# Designing a minibinder for the late promoter transcription accessory protein

The target is the late promoter transcription accessory protein.

Target sequence: MRYQDVVIERLRQGLASVDHGIAQTFVDECSSPASSLYEFSDRVNRHFAGLLQTCGVKPQPRDFEVPEDNDAIPYWIEDLENRVHPVLKSTRGKKDGTESTAA

The starting design is a helical minibinder of 92 residues: MLDIIMKRNSKLKFALMKAQHENATVAEVEIFKQEALALQKQFKSFVKSAQEASPEYVERNKEHIEAIRNLQKHIMKLVKKVMKEAKAREAQ

A model of the two together, with the target as the first chain:
């Protein structure tokens, strides 16, 4: 199994803890074999930038580029999740904030 | 050049996160702090020179420039947090 596949699965698991549909869309868009780390990084960055845009958050350029140093990858994943998951939960929280919809 | 500057700051951030997880000493975190300050100074000089040479370039790239500023602010907040953790460990 390729290292990219390991990174994809780790990101999928984190997304699935927030929303299974978001996790499935991520896999559908980013799991195809990439010819290089550069191509993989571009896909992942575009995916998460697009995800934030659908939540009404303006992404910063190159916010989610995959680092070239493999030793940095666990910390990059942690940092990505710290920035993305609260935005997703806040968007999902809009339906939580209407838990009493009779108002 | 903005891409290179962004990558340098991101590498520092991830190295600092690694150091945090490995219980970096106060002395080690001070090294990260000085590196972060040096990157801030270099970026500030770059933007100043770019503004003098081509205000249009700076305007065209204002979002990327702001992204780097936000990254550097985040790095300084992380330095402060990791430093506090390191000092607390050494006080015990």
């Amino acid at each position: 199994m390729r290292y990219q596949d390991v990174v994809i699965e780790r990101l999928r698991q984190g997304l699935a803890s927030v929303d299974h549909g978001i996790a499935q869309t991520f896999v559908d868009e980013c799991s195809s074999p990439a010819s290089s780390l550069y191509e993989f990084s571009d896909r992942v960055n575009r995916h998460f930038a697009g995800l934030l845009q659908t939540c009404g958050v303006k992404p910063q350029p190159r916010d989610f580029e995959v680092p070239e140093d493999n030793d940095a990858i666990p910390y990059w994943i942690e940092d990505l999740e710290n920035r993305v998951h609260p935005v997703l939960k806040s968007t999902r929280g809009k339906k939580d904030g209407t838990e009493s919809t009779a108002a | 050049m903005l891409d290179i500057i962004m990558k340098r700051n991101s590498k520092l951030k991830f190295a600092l996160m690694k150091a945090q997880h490995e219980n970096a000493t106060v002395a080690e975190v001070e090294i990260f702090k000085q590196e972060a300050l040096a990157l801030q100074k270099q970026f500030k000089s770059f933007v100043k020179s770019a503004q003098e040479a081509s205000p249009e370039y700076v305007e065209r790239n204002k979002e990327h420039i702001e992204a780097i500023r936000n990254l550097q602010k985040h790095i300084m907040k992380l330095v402060k947090k990791v430093m506090k953790e390191a000092k607390a460990r050494e006080a015990q």

The site on the target combines loop residues Q60, P61, R62, P67 and E68 with helical residues A72, Y75, W76, E78, D79 and R83. The binder meets it with helices 1 and 3.

All structures and binding effects here are inferred by computation, not measured. Each mutant is made from, and compared with, the current lead, the best design up to that point.

## 1. A67N

Problem: True or false: A67N strengthens predicted binding.

Solution: False; predicted binding gets weaker. A67, in binder helix 3, rests against target Q60 and shares a backbone hydrogen bond with it. Asparagine keeps the packing but loses the bond, which may explain the decline. The starting design remains the current lead.

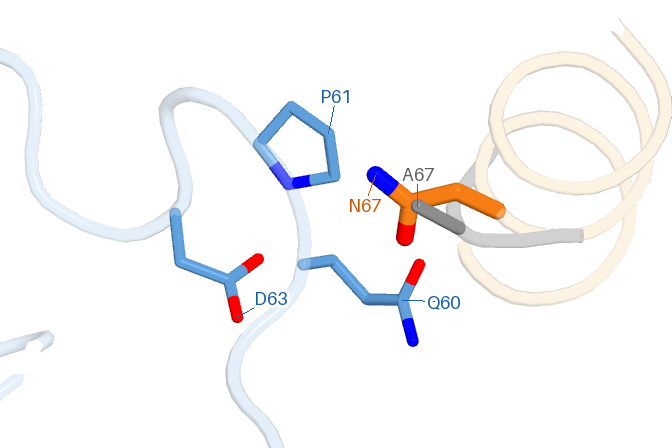
A67N near target Q60, P61 and D63, with the old side chain gray, the new one orange and target residues blue. Dashes in these pictures mark polar contacts in a single prediction; only those that persist from model to model count as bonds in the text.

## 2. H21N+E66R

Problem: Might H21N+E66R make this a weaker binder in the model?

Solution: Yes, a far weaker one is predicted, with no reliable bound arrangement. In binder helix 1, H21 lies against target Y75 and hydrogen-bonds to E78, while E66 in helix 3 only grazes target Q60. The shorter asparagine may not reach histidine's partners, but either replacement could be responsible. Neither is kept.

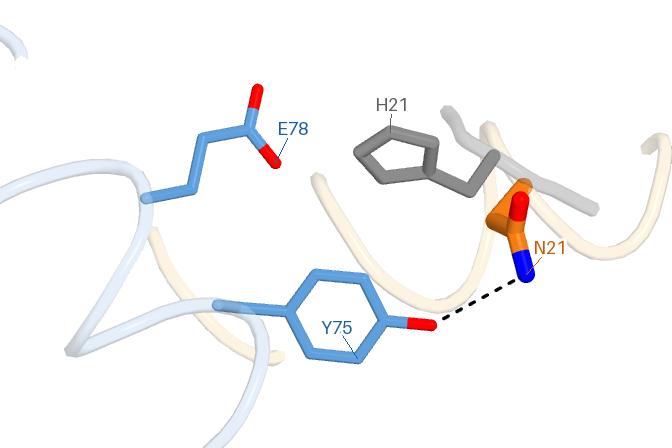
H21N with target Y75 and E78.

## 3. K7N+M17W

Problem: What is the predicted effect of K7N+M17W on binding?

Solution: Negative, and strongly so. In binder helix 1, M17 nestles against target Y75, E78 and D79, whereas K7 just brushes target E65 and E68. The mutant cannot be placed confidently and is dropped. Bulky tryptophan in a closely packed spot is the likelier cause, though this pair does not isolate it.

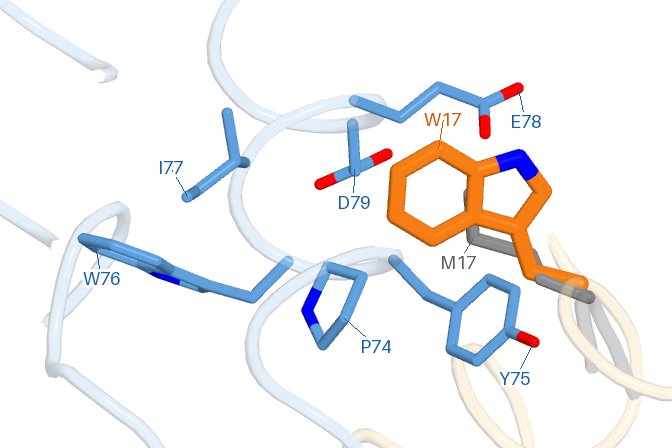
M17W overlaid on the current lead's pose, with target residues including Y75, E78 and D79.

## 4. M17Y

Problem: Would you expect M17Y to help the binder engage the target?

Solution: No, it is predicted to hinder engagement severely. Methionine's fit against target Y75, E78 and D79 gives way to an uncertain complex. A flexible, unbranched chain can probably follow this surface where a rigid ring cannot. The binder keeps M17.

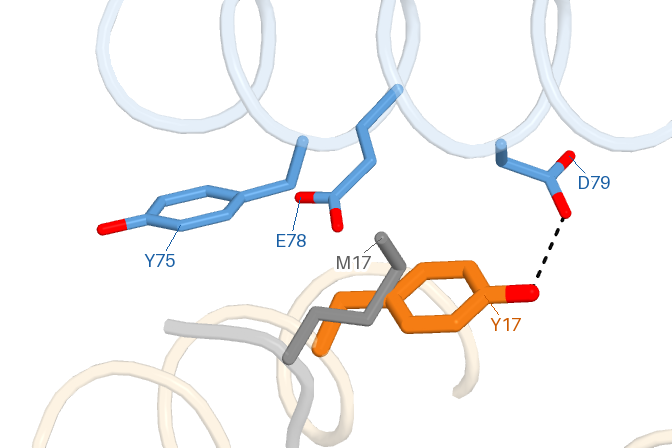
M17Y with target Y75, E78 and D79.

## 5. M6F+S10H

Problem: True or false: M6F+S10H strengthens predicted binding.

Solution: True, predicted binding improves. In binder helix 1, M6 hardly reaches target P61, but F6 lies against target R62. Aromatic rings pair well with arginine's flat, charged end, a plausible source of the gain. Binder position 10 has no lasting contact as serine or histidine, yet its contribution cannot be excluded. This mutant becomes the current lead.

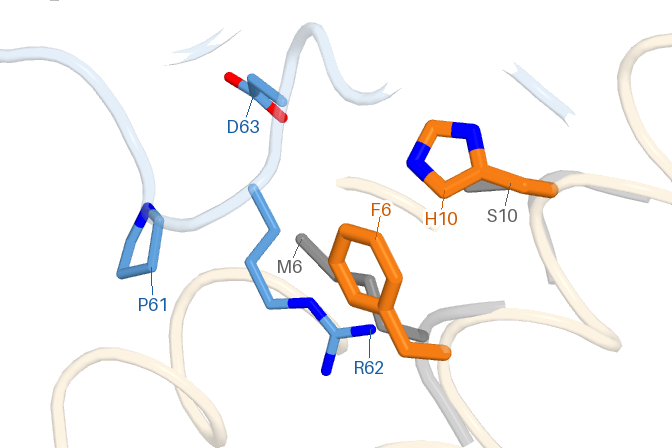
M6F+S10H with target P61, R62 and D63.

## 6. A67L

Problem: Could you say whether A67L weakens predicted binding?

Solution: Not weaker, just about equivalent in the model. Binder A67 touches target Q60, and leucine extends that contact to P61 and R62. There is apparently room for a larger side chain, but the added contact brings no clear benefit. Alanine stays.

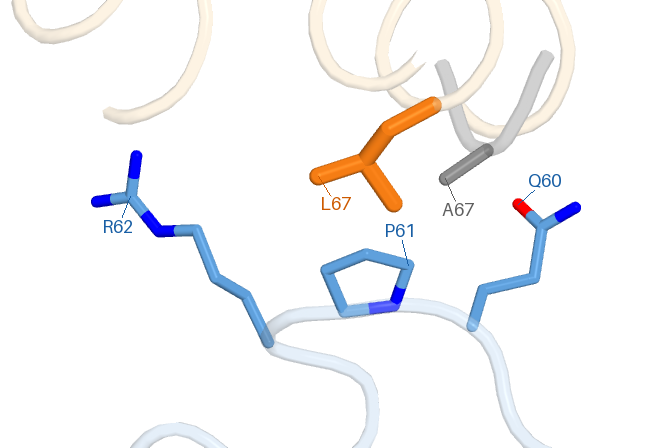
A67L with target Q60, P61 and R62.

## 7. F6E+K13A

Problem: What verdict describes the computed effect of F6E+K13A on binding?

Solution: Negative, by a wide margin. The pair removes both the binder's ring against target R62 and the helix 1 lysine that packs and forms a salt bridge with target D79. Glutamate could in principle pair with that arginine, yet no dependable complex emerges. The two effects cannot be separated, and both replacements are discarded.

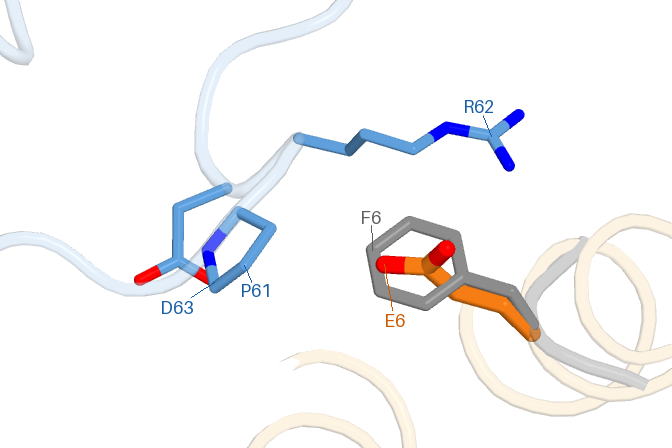
F6E overlaid on the current lead's pose, with target P61, R62 and D63.

## 8. K44D

Problem: Would you expect K44D to help engagement?

Solution: Yes, it is predicted to help. Position 44, in binder helix 2, makes no persistent target contact as either lysine or aspartate, so the contacts do not explain the gain. An indirect effect on the binder's fold or charge is possible. K44D joins M6F+S10H in the current lead.

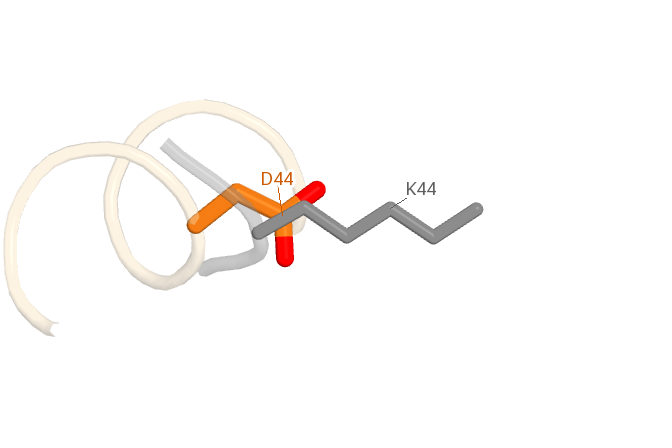
K44D, with no target residue near enough to draw.

## 9. F6I+M17Q

Problem: True or false: F6I+M17Q strengthens modelled binding.

Solution: False; modelled binding gets much weaker, and the binder's placement becomes doubtful. Isoleucine removes the aromatic face beside target R62. Glutamine is close to methionine in length but brings a polar amide to the spot beside target Y75, E78 and D79. Either could spoil the packing, and neither is retained.

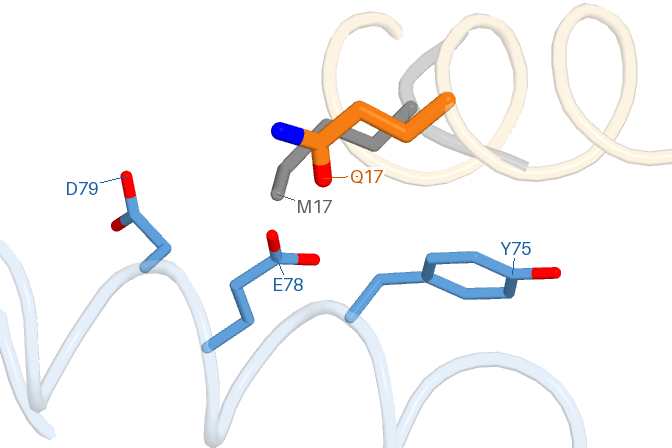
M17Q with target Y75, E78 and D79.

## 10. M17Y

Problem: Might M17Y weaken predicted binding now that the current lead carries M6F+S10H+K44D?

Solution: Yes, a much weaker binder is predicted. Binder M17 still sits against target Y75, E78 and D79, and tyrosine again leaves no trustworthy complex. The gains elsewhere do not appear to compensate, so methionine stays.

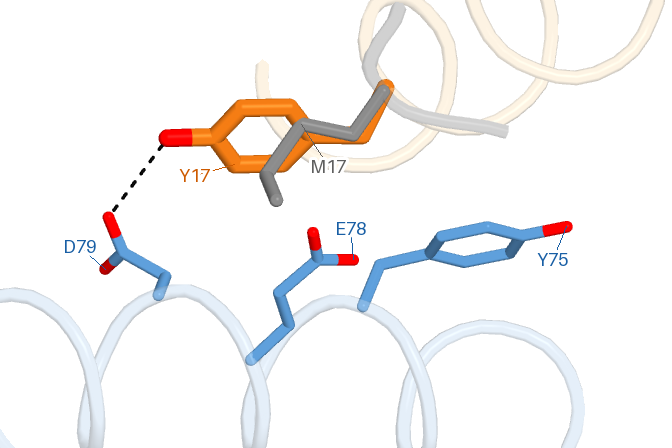
M17Y beside target Y75, E78 and D79.

## 11. M17I+A67L

Problem: How does M17I+A67L affect predicted binding?

Solution: Negatively, and to a large degree. Binder I17 keeps target Y75 but loses E78 and D79, while position 67 moves from target Q60 and P61 to P61 and R62.

Other contacts shift too. Binder F14 leaves target P67 and A72. Binder H10 meets target P67 and hydrogen-bonds to the backbone of E65, and binder H64 trades packing against target P61 for a hydrogen bond to R62.

Since A67L alone is about neutral in mutant 6, suspicion falls on the shorter, branched isoleucine. The current lead stands.

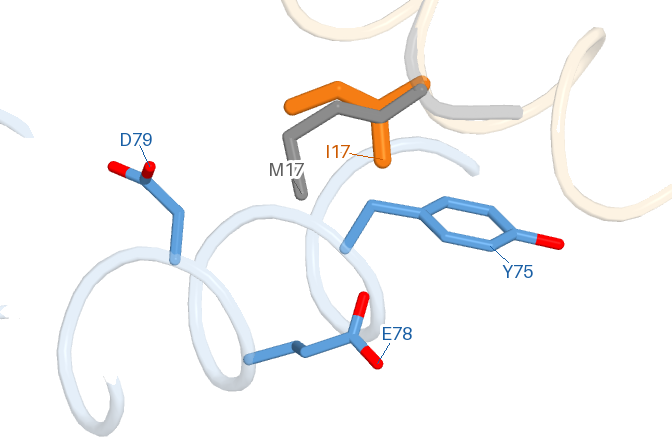
M17I with target Y75, E78 and D79.

## 12. K13D

Problem: Is K13D expected to help the binder engage?

Solution: No, it is expected to hinder engagement greatly, leaving no settled binding mode. Binder K13 forms a salt bridge with target D79, although it also lies near the positive R83. Aspartate might suit that arginine, but it would repel the acid. Pairing with target D79 seems to matter more, and lysine is kept.

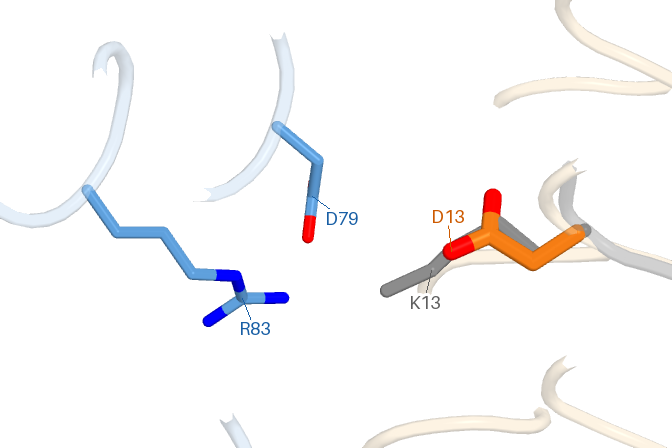
K13D overlaid on the current lead's pose, with target D79 and R83.

## 13. M17W

Problem: True or false: M17W alone strengthens predicted binding.

Solution: False; predicted binding falls sharply. Where methionine fits against target Y75, E78 and D79, tryptophan yields no convincing complex. It is thus damaging without K7N, probably because its rigid double ring is too large here. The mutant is set aside.

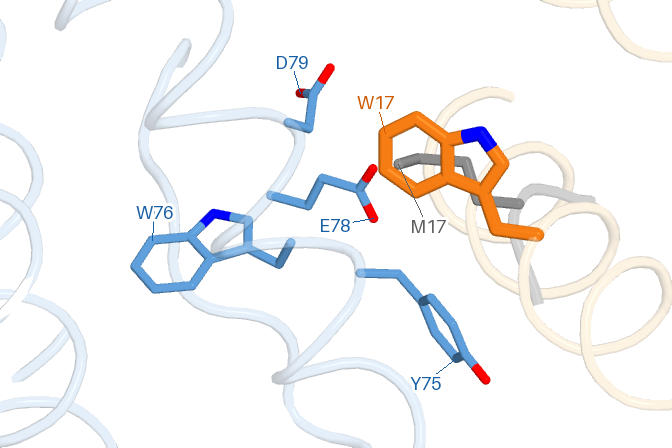
M17W with target Y75, W76, E78 and D79.

## 14. F14W+E63Q

Problem: Could F14W+E63Q make for a weaker binder in the model?

Solution: Yes, a weaker one is predicted. F14, in binder helix 1, sits among target P67, A72, Y75, W76 and D79, and tryptophan keeps all but D79. In binder helix 3, E63Q exchanges a salt bridge with target K58 for packing against P61. The larger ring or the lost charge pair could account for the drop, and neither replacement is adopted.

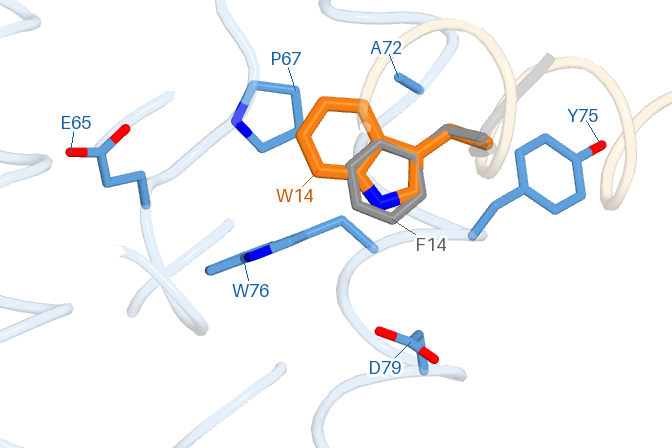
F14W with target residues including P67, A72, Y75, W76 and D79.

## 15. K7Y+F14K

Problem: What is the modelled effect of K7Y+F14K on binding?

Solution: Negative, heavily so. In the current lead, binder K7 forms a salt bridge with target E68, which tyrosine cannot do. F14K meanwhile puts a charge where the ring meets the largely nonpolar target P67, A72, Y75 and W76. Both may contribute to the lack of a credible bound structure, and the pair is dropped.

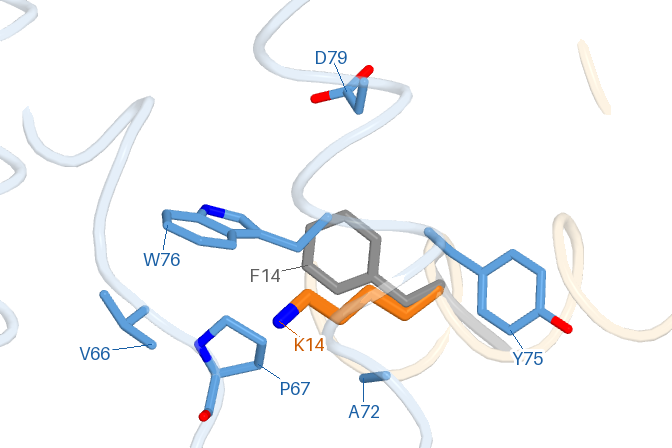
F14K overlaid on the current lead's pose, with target residues including P67, A72, Y75 and W76.

## 16. K18A+E66I

Problem: Would you expect K18A+E66I to help engagement?

Solution: No, it is predicted to hinder it. Position 18 in binder helix 1 still touches target Y75, and position 66 still only skims target Q60. Target P67, however, now meets binder H10 instead of F14. Alanine may cover the tyrosine less well than lysine's long chain, but the contacts give no firm explanation. The current lead is unchanged.

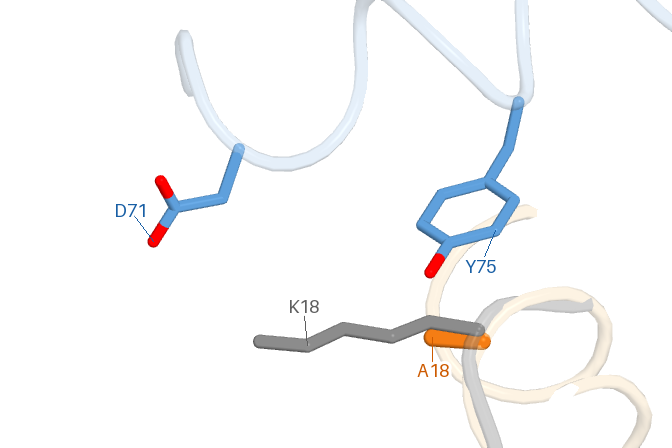
K18A with target D71 and Y75.

## 17. D3T

Problem: True or false: D3T strengthens computed binding.

Solution: False; computed binding is essentially unchanged. D3, early in binder helix 1, forms a salt bridge with target R62. Threonine instead hydrogen-bonds to that arginine and rests against it, apparently an even trade. Aspartate stays.

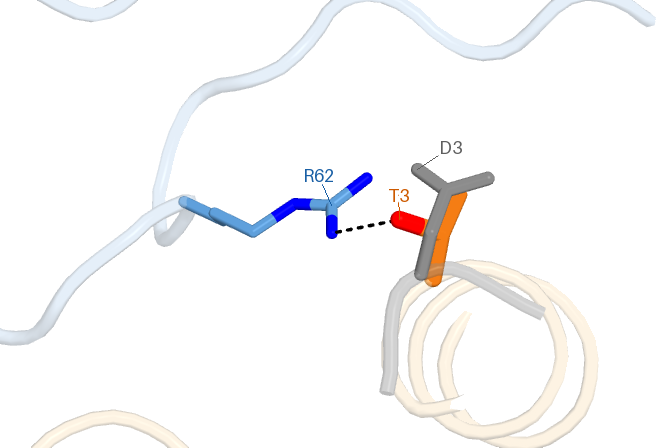
D3T with target R62.

## 18. F14Y

Problem: Might F14Y weaken predicted binding?

Solution: Not weaker; it is predicted to be stronger, in fact. Binder Y14 retains phenylalanine's contacts with target P67, A72, Y75 and W76, losing the one with D79. The ring likely preserves the fit while its hydroxyl may suit a partly exposed edge. No new hydrogen bond to the target appears, so the cause is uncertain. F14Y is kept.

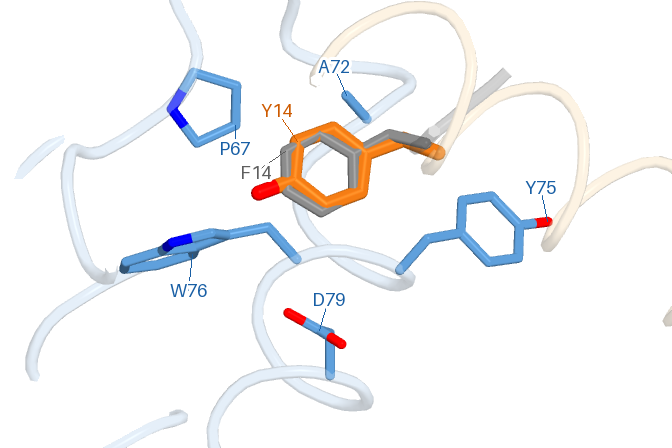
F14Y with target P67, A72, Y75, W76 and D79.

## What the target wants from a binder

The best design overall carries M6F+S10H+F14Y+K44D. Its interface is modelled with confidence, and it is predicted to bind far better than the start.

Final sequence: MLDIIFKRNHKLKYALMKAQHENATVAEVEIFKQEALALQKQFDSFVKSAQEASPEYVERNKEHIEAIRNLQKHIMKLVKKVMKEAKAREAQ

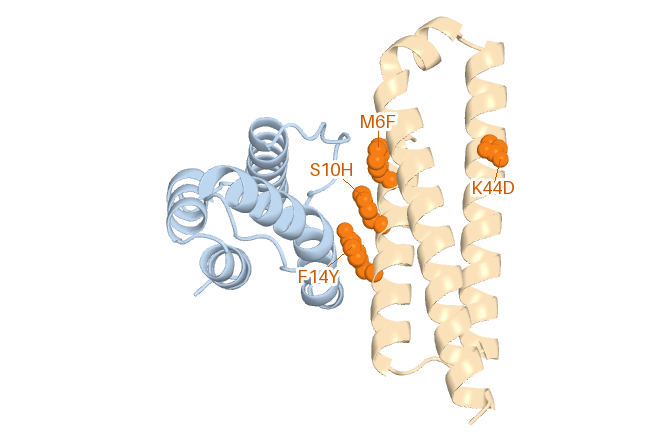
The final complex, with the target pale blue, the binder pale orange and the side chains that differ from the start as orange spheres.

The predictions favor an interface carried by binder helix 1. Position 14 calls for an aromatic ring against target P67, A72, Y75 and W76, with tyrosine the best tried. Position 17 favors flexible methionine against target Y75, E78 and D79, and position 13 a positive charge facing target D79.

Evidence from paired replacements is less direct. It supports binder F6 against target R62 (introduced with binder H10), binder K7 opposite target E68, and binder K18 and H21 around target Y75.

The binder's edges look more tolerant. Position 3 accepts aspartate or threonine, and position 67 accepts alanine or leucine beside target Q60 and P61, a loop that binder H64 and N70 also touch. Away from the interface, aspartate is favored at binder position 44.

The predictions argue against large rings at binder position 17, an acid at 13 and asparagine at 67. With less certainty, they also disfavor isoleucine or glutamine at 17 and lysine at 14.